# Fitting a nanobody to a curlin repeat protein

A phenylalanine stands out from the strands of our target, a curlin associated repeat-containing protein. Its ring shares the surface with tyrosines, aliphatic side chains and polar residues, and a nanobody is modelled lying across them.

Target sequence: MQILRLVWLSFILLFFLGHSYAQENPQSLTVQELNAESLLLNEINQHGGNNSVYLNQFGSFDYQINQAGLSNSMQASQQGNGNTQMTQRGKDNQIYINTVGANTELQILQNGKDNNISHYSYYGTDNSTEYIQNGDNNNALYMNFGASNHNIGIQQKGNELNVSVISR

Starting nanobody: QVQLQESGGGLVQAGGSLRLSCAASGSISSLLMVGWYRQAPGKQRELVAVIVLGDTIYADSVKGRFTISRDNAKNTVYLQMDSLRPEDTAVYYCNAIKNKKKAIEYWGQGTQVTVSS

This is the structural model for those sequences.
């Protein structure tokens, strides 16, 4: 319920302020919530310009989201329950999350430029994944198809690093 | 750039069958993942069946009833849907992931499947 008010204000300001102030430093936040019992504790901070967050939640997730810089993008579609912490610092960083499962723990830090994370996890429980990208042009792909009780850390420190993890 | 086009949707009675096709504008043998998702009204899009690195993965709700396959020569992915139920009613989307420097996800426009009682 509280998150819907925050999201509404962000979109309404852009819509209702359809004059120059709203367009000079636009940021977008979209949250979809289909379960009224899902919003427990959320913190969403956007600082800078042209940053975007899209959260499509079915269930009960706690979000801690921090964006600082320019043109960073977060898109998450999550079903079930869990905790998702995502921090982007820098420019043109991208996070894409698609999860279905119970007790999902996800922590992401991108610090730099042009870093990309694609995280897909389906039908598992009690999974914990941590990403740290420090540098530029790093790419991480994670795909999980039904595995449970996994604790995986992915750290990329440098530039042009590429990792793919596929679990079953 | 991969373009995906679904076909084969329609109206069918419960217990019936449909076969969905997804034609790709490029070689599907080079894709990391290809498959099918569906979205019913008021629900989120959910995985139905995918082929990833030669393995097939099905949602529990469709195991034993649906079969995914592909024809690399025709650049086409198929979803054979048998023993259809009213709860299978949804828009079915073809999906693919190409992984080069980074993962890029492609979606078709969707095809409606309606299963009547």
């Amino acid at each position: 319920m509280q998150i819907l008010r925050l999201v509404w204000l962000s979109f309404i300001l852009l819509f209702f302020l359809g004059h120059s102030y709203a367009q000079e430093n636009p940021q977008s936040l979209t949250v979809q919530e289909l379960n009224a019992e899902s919003l427990l504790l959320n913190e969403i901070n956007q600082h800078g310009g042209n940053n975007s967050v899209y959260l499509n939640q079915f269930g009960s997730f706690d979000y801690q989201i921090n964006q600082a810089g320019l043109s960073n993008s977060m898109q998450a579609s999550q079903q079930g329950n869990g905790n998702t912490q995502m921090t982007q610092r820098g420019k043109d960083n991208q996070i894409y999350i698609n999860t279905v499962g119970a007790n999902t723990e996800l922590q992401i830090l991108q610090n730099g430029k042009d870093n990309n994370i694609s995280h897909y996890s389906y039908y598992g429980t009690d999974n914990s994944t941590e990403y740290i990208q420090n540098g530029d042009n790093n790419n991480a792909l994670y795909m999980n198809f039904g595995a449970s009780n996994h604790n995986i850390g992915i750290q990329q420190k440098g530039n042009e690093l590429n990792v793919s993890v596929i679990s079953r | 750039q991969v373009q995906l086009q679904e076909s084969g949707g329609g109206l069918v009675q419960a217990g019936g069958s449909l076969r969905l096709s997804c034609a790709a504008s490029g070689s599907i043998s080079s894709l990391l993942m290809v498959g099918w998702y569906r979205q019913a009204p008021g629900k989120q899009r959910e995985l139905v069946a995918v082929i990833v690195l030669g393995d097939t993965i099905y949602a529990d709700s469709v195991k034993g009833r649906f079969t995914i396959s592909r024809d690399n020569a025709k650049n086409t992915v198929y979803l054979q849907m048998d023993s259809l139920r009213p709860e299978d009613t949804a828009v079915y989307y073809c999906n693919a992931i190409k992984n080069k420097k980074k993962a890029i996800e492609y979606w078709g426009q969707g095809t409606q499947v309606t299963v009547s009682s």

All structures and effects here come from computational prediction, and real binding may differ. Residues are numbered sequentially along each chain, not by an antibody scheme.

At the start, binder residues from CDR1, CDR2 and the framework gather around that phenylalanine, F145, while CDR3 reaches across target Y96, N116 and Y120. Each candidate mutates the best binder so far, called the reference.

## I97R

Binder I97, in CDR3, rests against target Y120. With arginine here, the complex is predicted to bind less tightly than the reference. No reliable pose emerges, so the new contacts are unknown, but a long, charged side chain may fit poorly where a compact hydrophobe meets the ring.

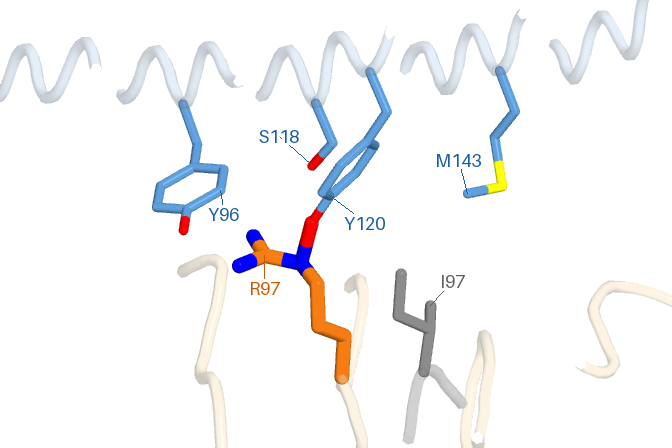
I97R near target Y96, Y120 and M143, with the old side chain in gray, the new one in orange and target residues in blue. Only one of the repeated predictions is pictured each time, with dashes for its possible hydrogen bonds; the text follows the consensus of the predictions, so the two can differ.

## I57F

In CDR2, binder I57 touches target F145. The binder with I57F is a stronger predicted hit and becomes the reference. The new ring keeps the F145 contact and extends to target Y123 and G146, while binder V52 picks up target I166. A broad aromatic side chain probably spans this patch better than isoleucine can.

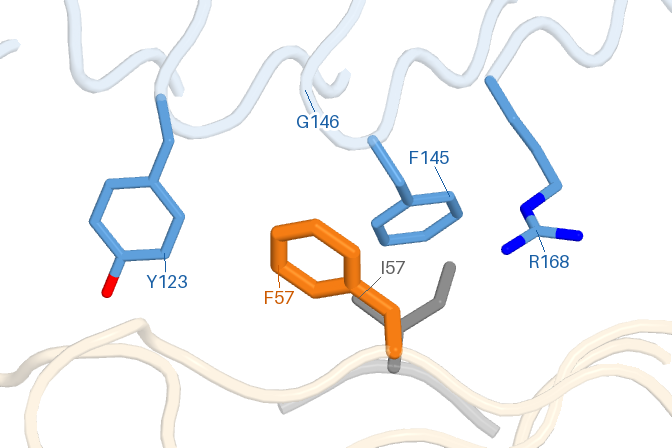
I57F beside target Y123, F145 and G146.

## G54D

Binder G54, also in CDR2, has no lasting contact with the target. The G54D variant is predicted to keep about the same affinity, and the reference stays unchanged. Aspartate finds no steady partner either, which may explain why the added charge matters so little.

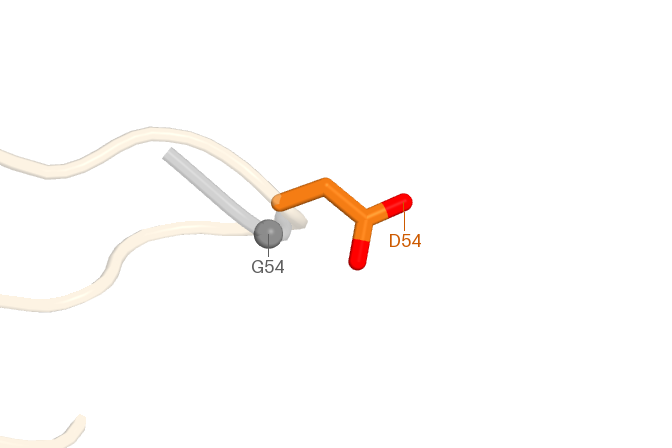
G54D, with no target residue near enough to show.

## I97A

Alanine trims away most of binder I97, the side chain lying on target Y120. Predicted recognition of the target is poorer than in the reference. The nanobody adopts a different pose, with A97 against target Y96 instead. Isoleucine's bulk may be needed to seat the binder over Y120.

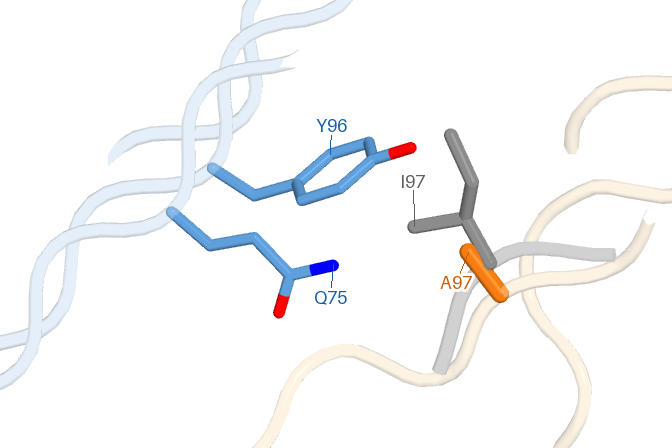
I97A near target Q75 and Y96, with the old binder laid onto the new pose.

## D55F

Binder D55 forms a salt bridge from CDR2 to target R168, and phenylalanine removes its charge. The D55F complex is predicted to bind more tightly than the reference, so the mutation is carried forward. F55 lies against target F145, I166 and R168. Aromatic rings can pack along arginine as well as against hydrophobes, and this wider contact seems to outweigh an ion pair that must compete with water.

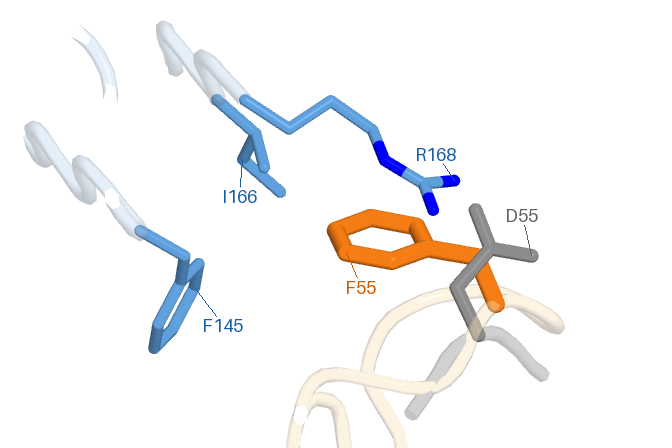
D55F among target F145, I166 and R168.

## I97V

Binder I97 now touches both Y120 and M143 on the target, and valine shortens it by one carbon. The binder with I97V is a weaker predicted hit than the reference.

The pose shifts and V97 meets target Y96. Binder L32 and M33 move onto target Y120, binder V52 takes over from M33 at target M143, and binder Y37 loses its hydrogen bond and packing with target Y122. As with alanine, a smaller side chain appears to unsettle the wider interface.

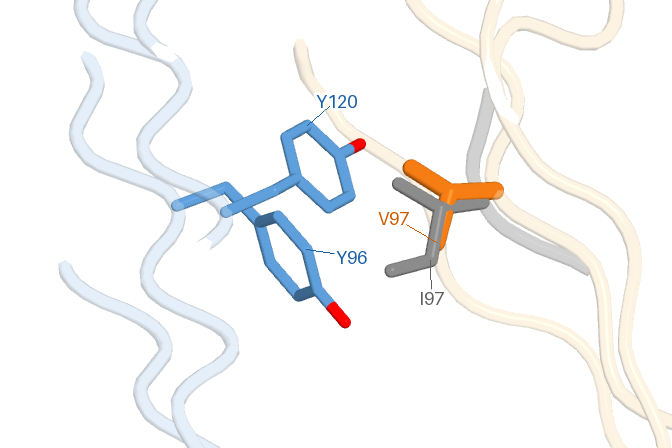
I97V near target Y96 and Y120, with the old binder laid onto the new pose.

## M33I and A103Y

Binder M33, in CDR1, sits against target M143, while A103 in CDR3 only grazes target N116, S118 and L141. The double variant is predicted to lose a great deal of affinity and is set aside. Its pose is uncertain. Branching at 33 or bulk at 103 could disturb the fit, but this candidate cannot separate them.

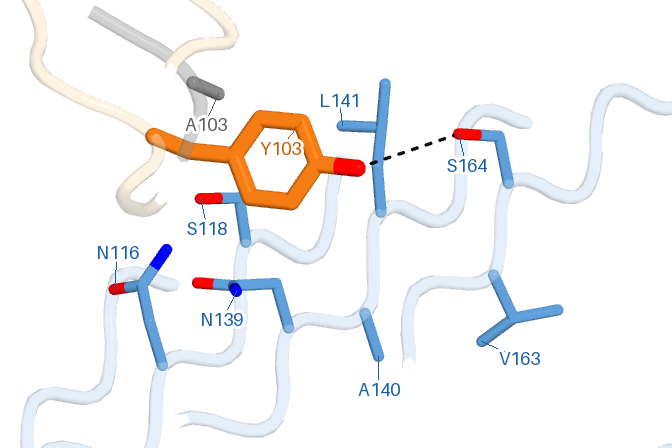
A103Y near target N116, S118 and L141.

## M33I

This candidate changes only binder M33, the neighbor of target M143. Modelled recognition is far poorer than in the reference, again without a dependable pose. M33I is thus damaging by itself, which leaves the effect of A103Y unknown. Methionine's flexible, unbranched chain may settle into a space that isoleucine cannot.

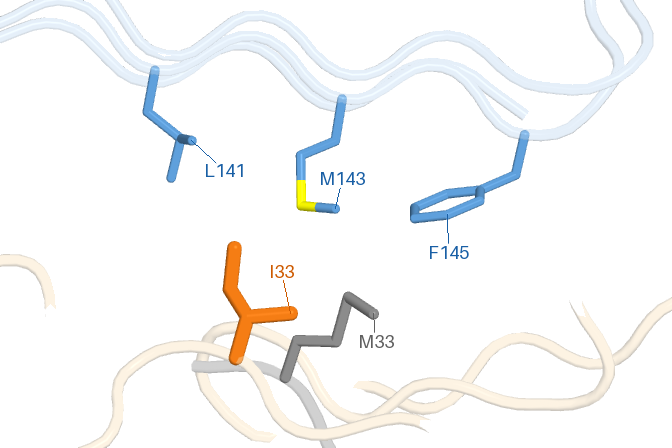
M33I beside target L141, M143 and F145.

## F55Q

Glutamine replaces binder F55, whose ring contacts target F145, I166 and R168. The complex is expected to bind less tightly than the reference. Q55 touches and hydrogen-bonds to R168 but leaves F145 and I166. Binder L32 gains contact with target L141, and binder N99 a hydrogen bond to target N139, yet these apparently cannot repay the lost hydrophobic packing.

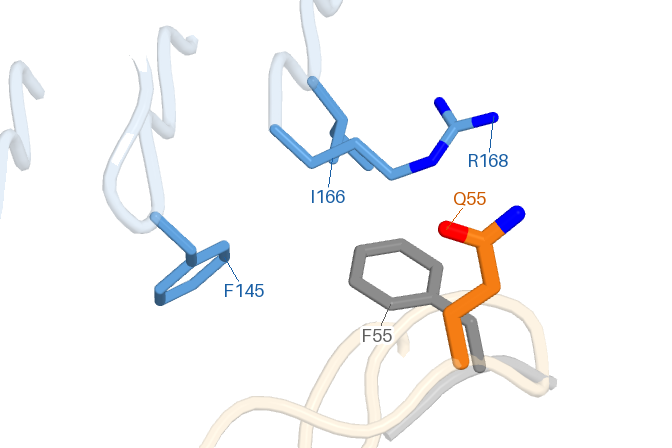
F55Q with target F145, I166 and R168.

## A103G

Binder A103 brushes target N116, S118 and L141, and glycine removes its methyl group. The result is a weaker computed hit than the reference.

In a shifted pose, G103 just reaches target Y96 and binder V52 gains target M143. Binder A59 leaves target Y123, and binder E105 loses its hydrogen bond to target Y120. Alanine may matter mainly by restraining CDR3, since glycine allows more backbone freedom.

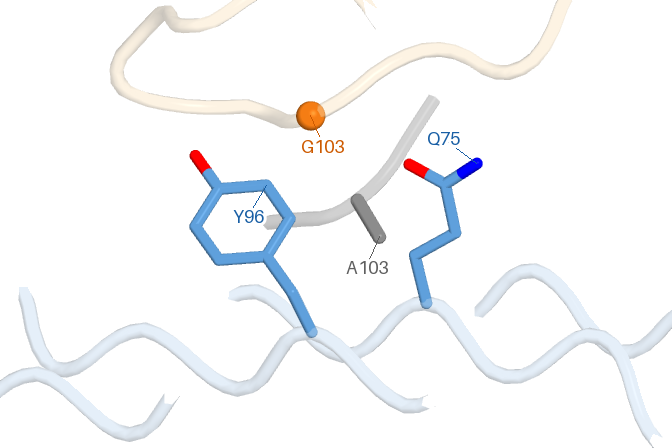
A103G near target Q75 and Y96, with the old binder laid onto the new pose.

## F57H and K100P

Binder F57 covers target Y123, F145 and G146, while K100 in CDR3 skims target L141 and S164. This variant's predicted affinity falls far below that of the reference, and it cannot be placed with confidence. Histidine is more polar than phenylalanine and proline constrains the backbone, so either or both could be responsible.

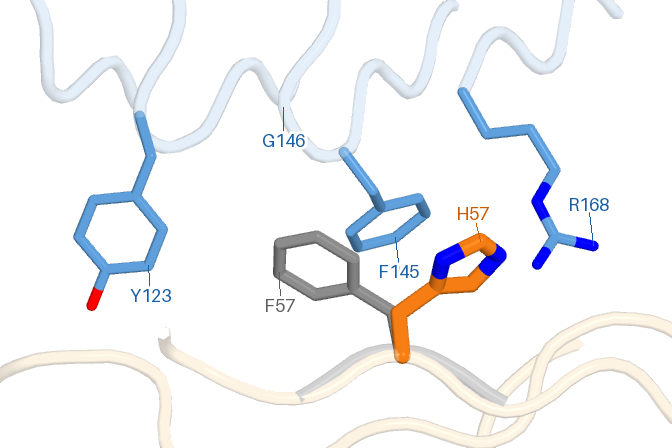
F57H near target Y123, F145 and G146, with the variant laid onto the earlier design's pose.

## K102F

In CDR3, binder K102 lies along target N116. With phenylalanine in its place, predicted recognition is far poorer than in the reference. There is no trustworthy pose to explain the drop, though a rigid, nonpolar ring plausibly suits this polar neighborhood less than a flexible lysine does.

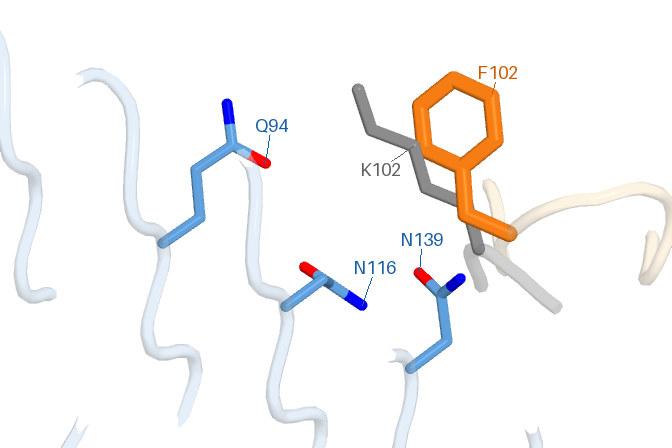
K102F near target Q94, N116 and N139, with the variant laid onto the earlier design's pose.

## G54D and N99Y

Neither binder G54 nor N99, in CDR3, holds a steady target contact in the reference. With both mutated, the complex is predicted to bind far more tightly, and it becomes the new reference.

Y99 settles on target L141, while D54 remains without a partner. Binder L32 also gains target L141, binder K101 meets target N139, and binder A103 makes a backbone hydrogen bond to target S118, although binder M33 lets go of target M143. Since G54D alone changed little on an earlier reference, N99Y is the likelier cause, perhaps by covering the leucine and steadying CDR3.

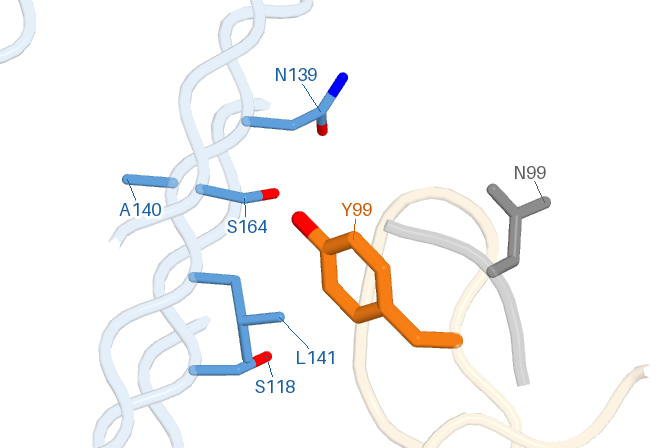
N99Y beside target S118, N139 and L141.

## F57L

Leucine keeps binder position 57 hydrophobic but removes the ring that spans target Y123, F145 and G146. The binder with F57L is a far weaker predicted hit than the reference. L57 reaches only F145, just as the original isoleucine did, which suggests that the ring's shape and reach matter beyond simple greasiness.

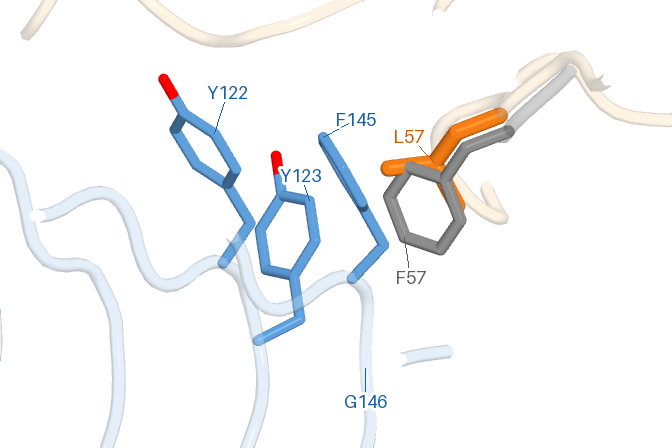
F57L near target Y123, F145 and G146.

## K101I

Binder K101, in CDR3, leans on target N139. The K101I variant suffers a large loss of predicted affinity and is not kept. I101 still touches N139, but binder L32 loses target L141, and the backbone hydrogen bond from binder A103 to target S118 disappears. Branching close to the backbone may distort the loop.

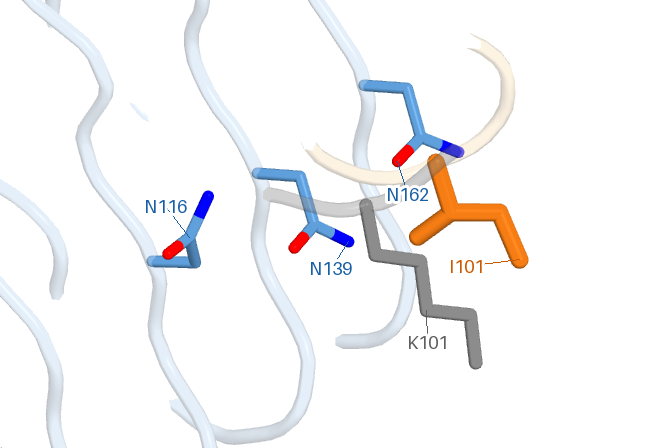
K101I near target N116, N139 and N162.

## Y99T and K102H

Binder Y99 covers target L141, while binder K102 touches target N116 and now hydrogen-bonds to target Q94. In the double variant, computed recognition is far poorer than in the reference.

T99 has no stable contact, and H102 keeps only N116. Binder A103 loses its hold on target S118 and Y120, binder K101 trades packing for a backbone hydrogen bond at target N139, and binder M33 regains target M143. CDR3 seems less well seated, though neither mutation can be blamed alone.

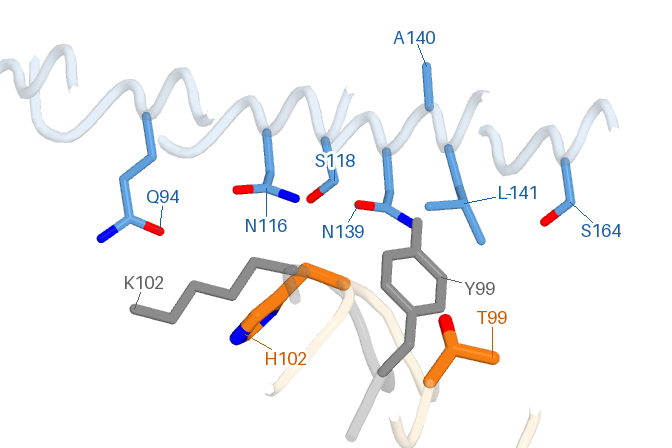
Y99T and K102H with target Q94, N116 and L141.

## F55E

Glutamate puts a negative charge back at binder position 55, where the ring meets target F145, I166 and R168. The complex is modelled to bind less tightly than the reference. E55 lies against R168 and forms a salt bridge with it, but loses F145 and I166. As with aspartate and glutamine, pairing with the arginine appears to be worth less than also covering its hydrophobic neighbors.

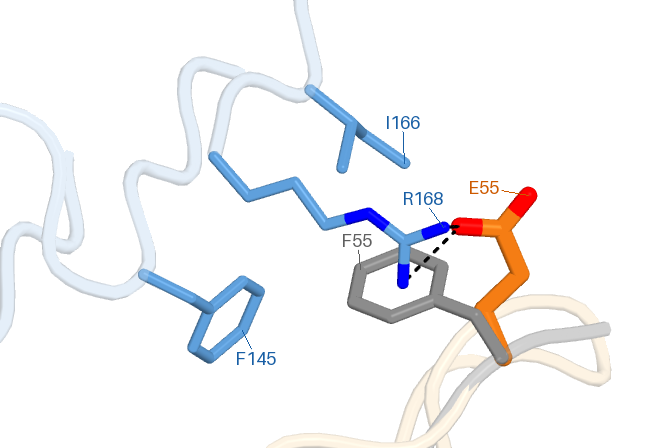
F55E beside target F145, I166 and R168.

## A59W and Y99F

Binder A59, in CDR2, touches target Y123, and binder Y99 rests on target L141. The binder with both mutations is a weaker predicted hit than the reference. W59 and F99 keep the same partners, so the contacts do not explain the loss. Tryptophan's bulk or the missing tyrosine hydroxyl could each contribute.

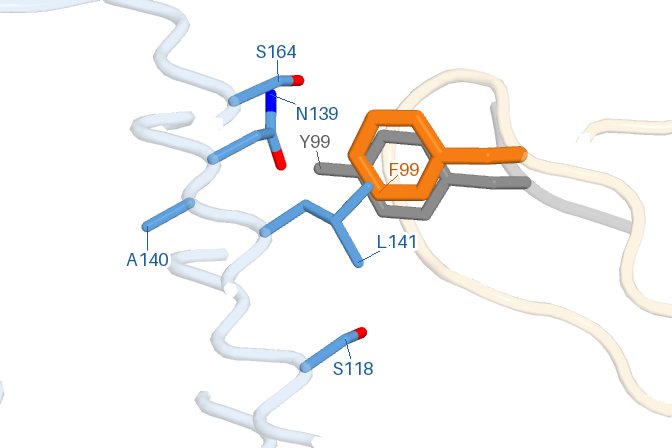
Y99F near target S118, N139 and L141.

## The final design

The best design comes from the G54D and N99Y candidate, which also carries D55F and I57F. It is predicted to bind far better than the starting nanobody, and its interface is modelled with confidence.

Final sequence: QVQLQESGGGLVQAGGSLRLSCAASGSISSLLMVGWYRQAPGKQRELVAVIVLDFTFYADSVKGRFTISRDNAKNTVYLQMDSLRPEDTAVYYCNAIKYKKKAIEYWGQGTQVTVSS

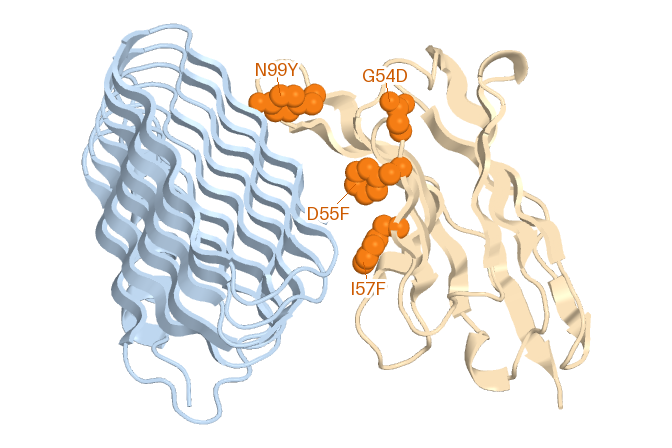
The final complex, with the target in pale blue, the binder in pale orange and the side chains changed from the start as orange spheres.

## What this target wants

The predictions favor aromatic rings over the target's hydrophobic patches. Binder F55 and F57 flank target F145, reaching toward target I166 and Y123 respectively. Acidic or amide side chains at 55 and aliphatic ones at 57 fare worse. Tyrosine at binder 99 appears to do a similar job on target L141, while aspartate at 54 looks merely tolerated.

They also favor keeping the binder residues that seem to set the fit: isoleucine at 97 against target Y120, methionine over isoleucine at 33, and alanine over glycine at 103. Beside the polar target residues Q94, N116 and N139, flexible lysines at 101 and 102 are preferred. Binder Y37, L47 and E105 add hydrogen bonds to target tyrosines, though no candidate tests them.

The changes to avoid, by these predictions, are shrinking or charging position 97, putting branched or aromatic hydrophobes in place of those lysines, and giving up the ring at 55 for a salt bridge.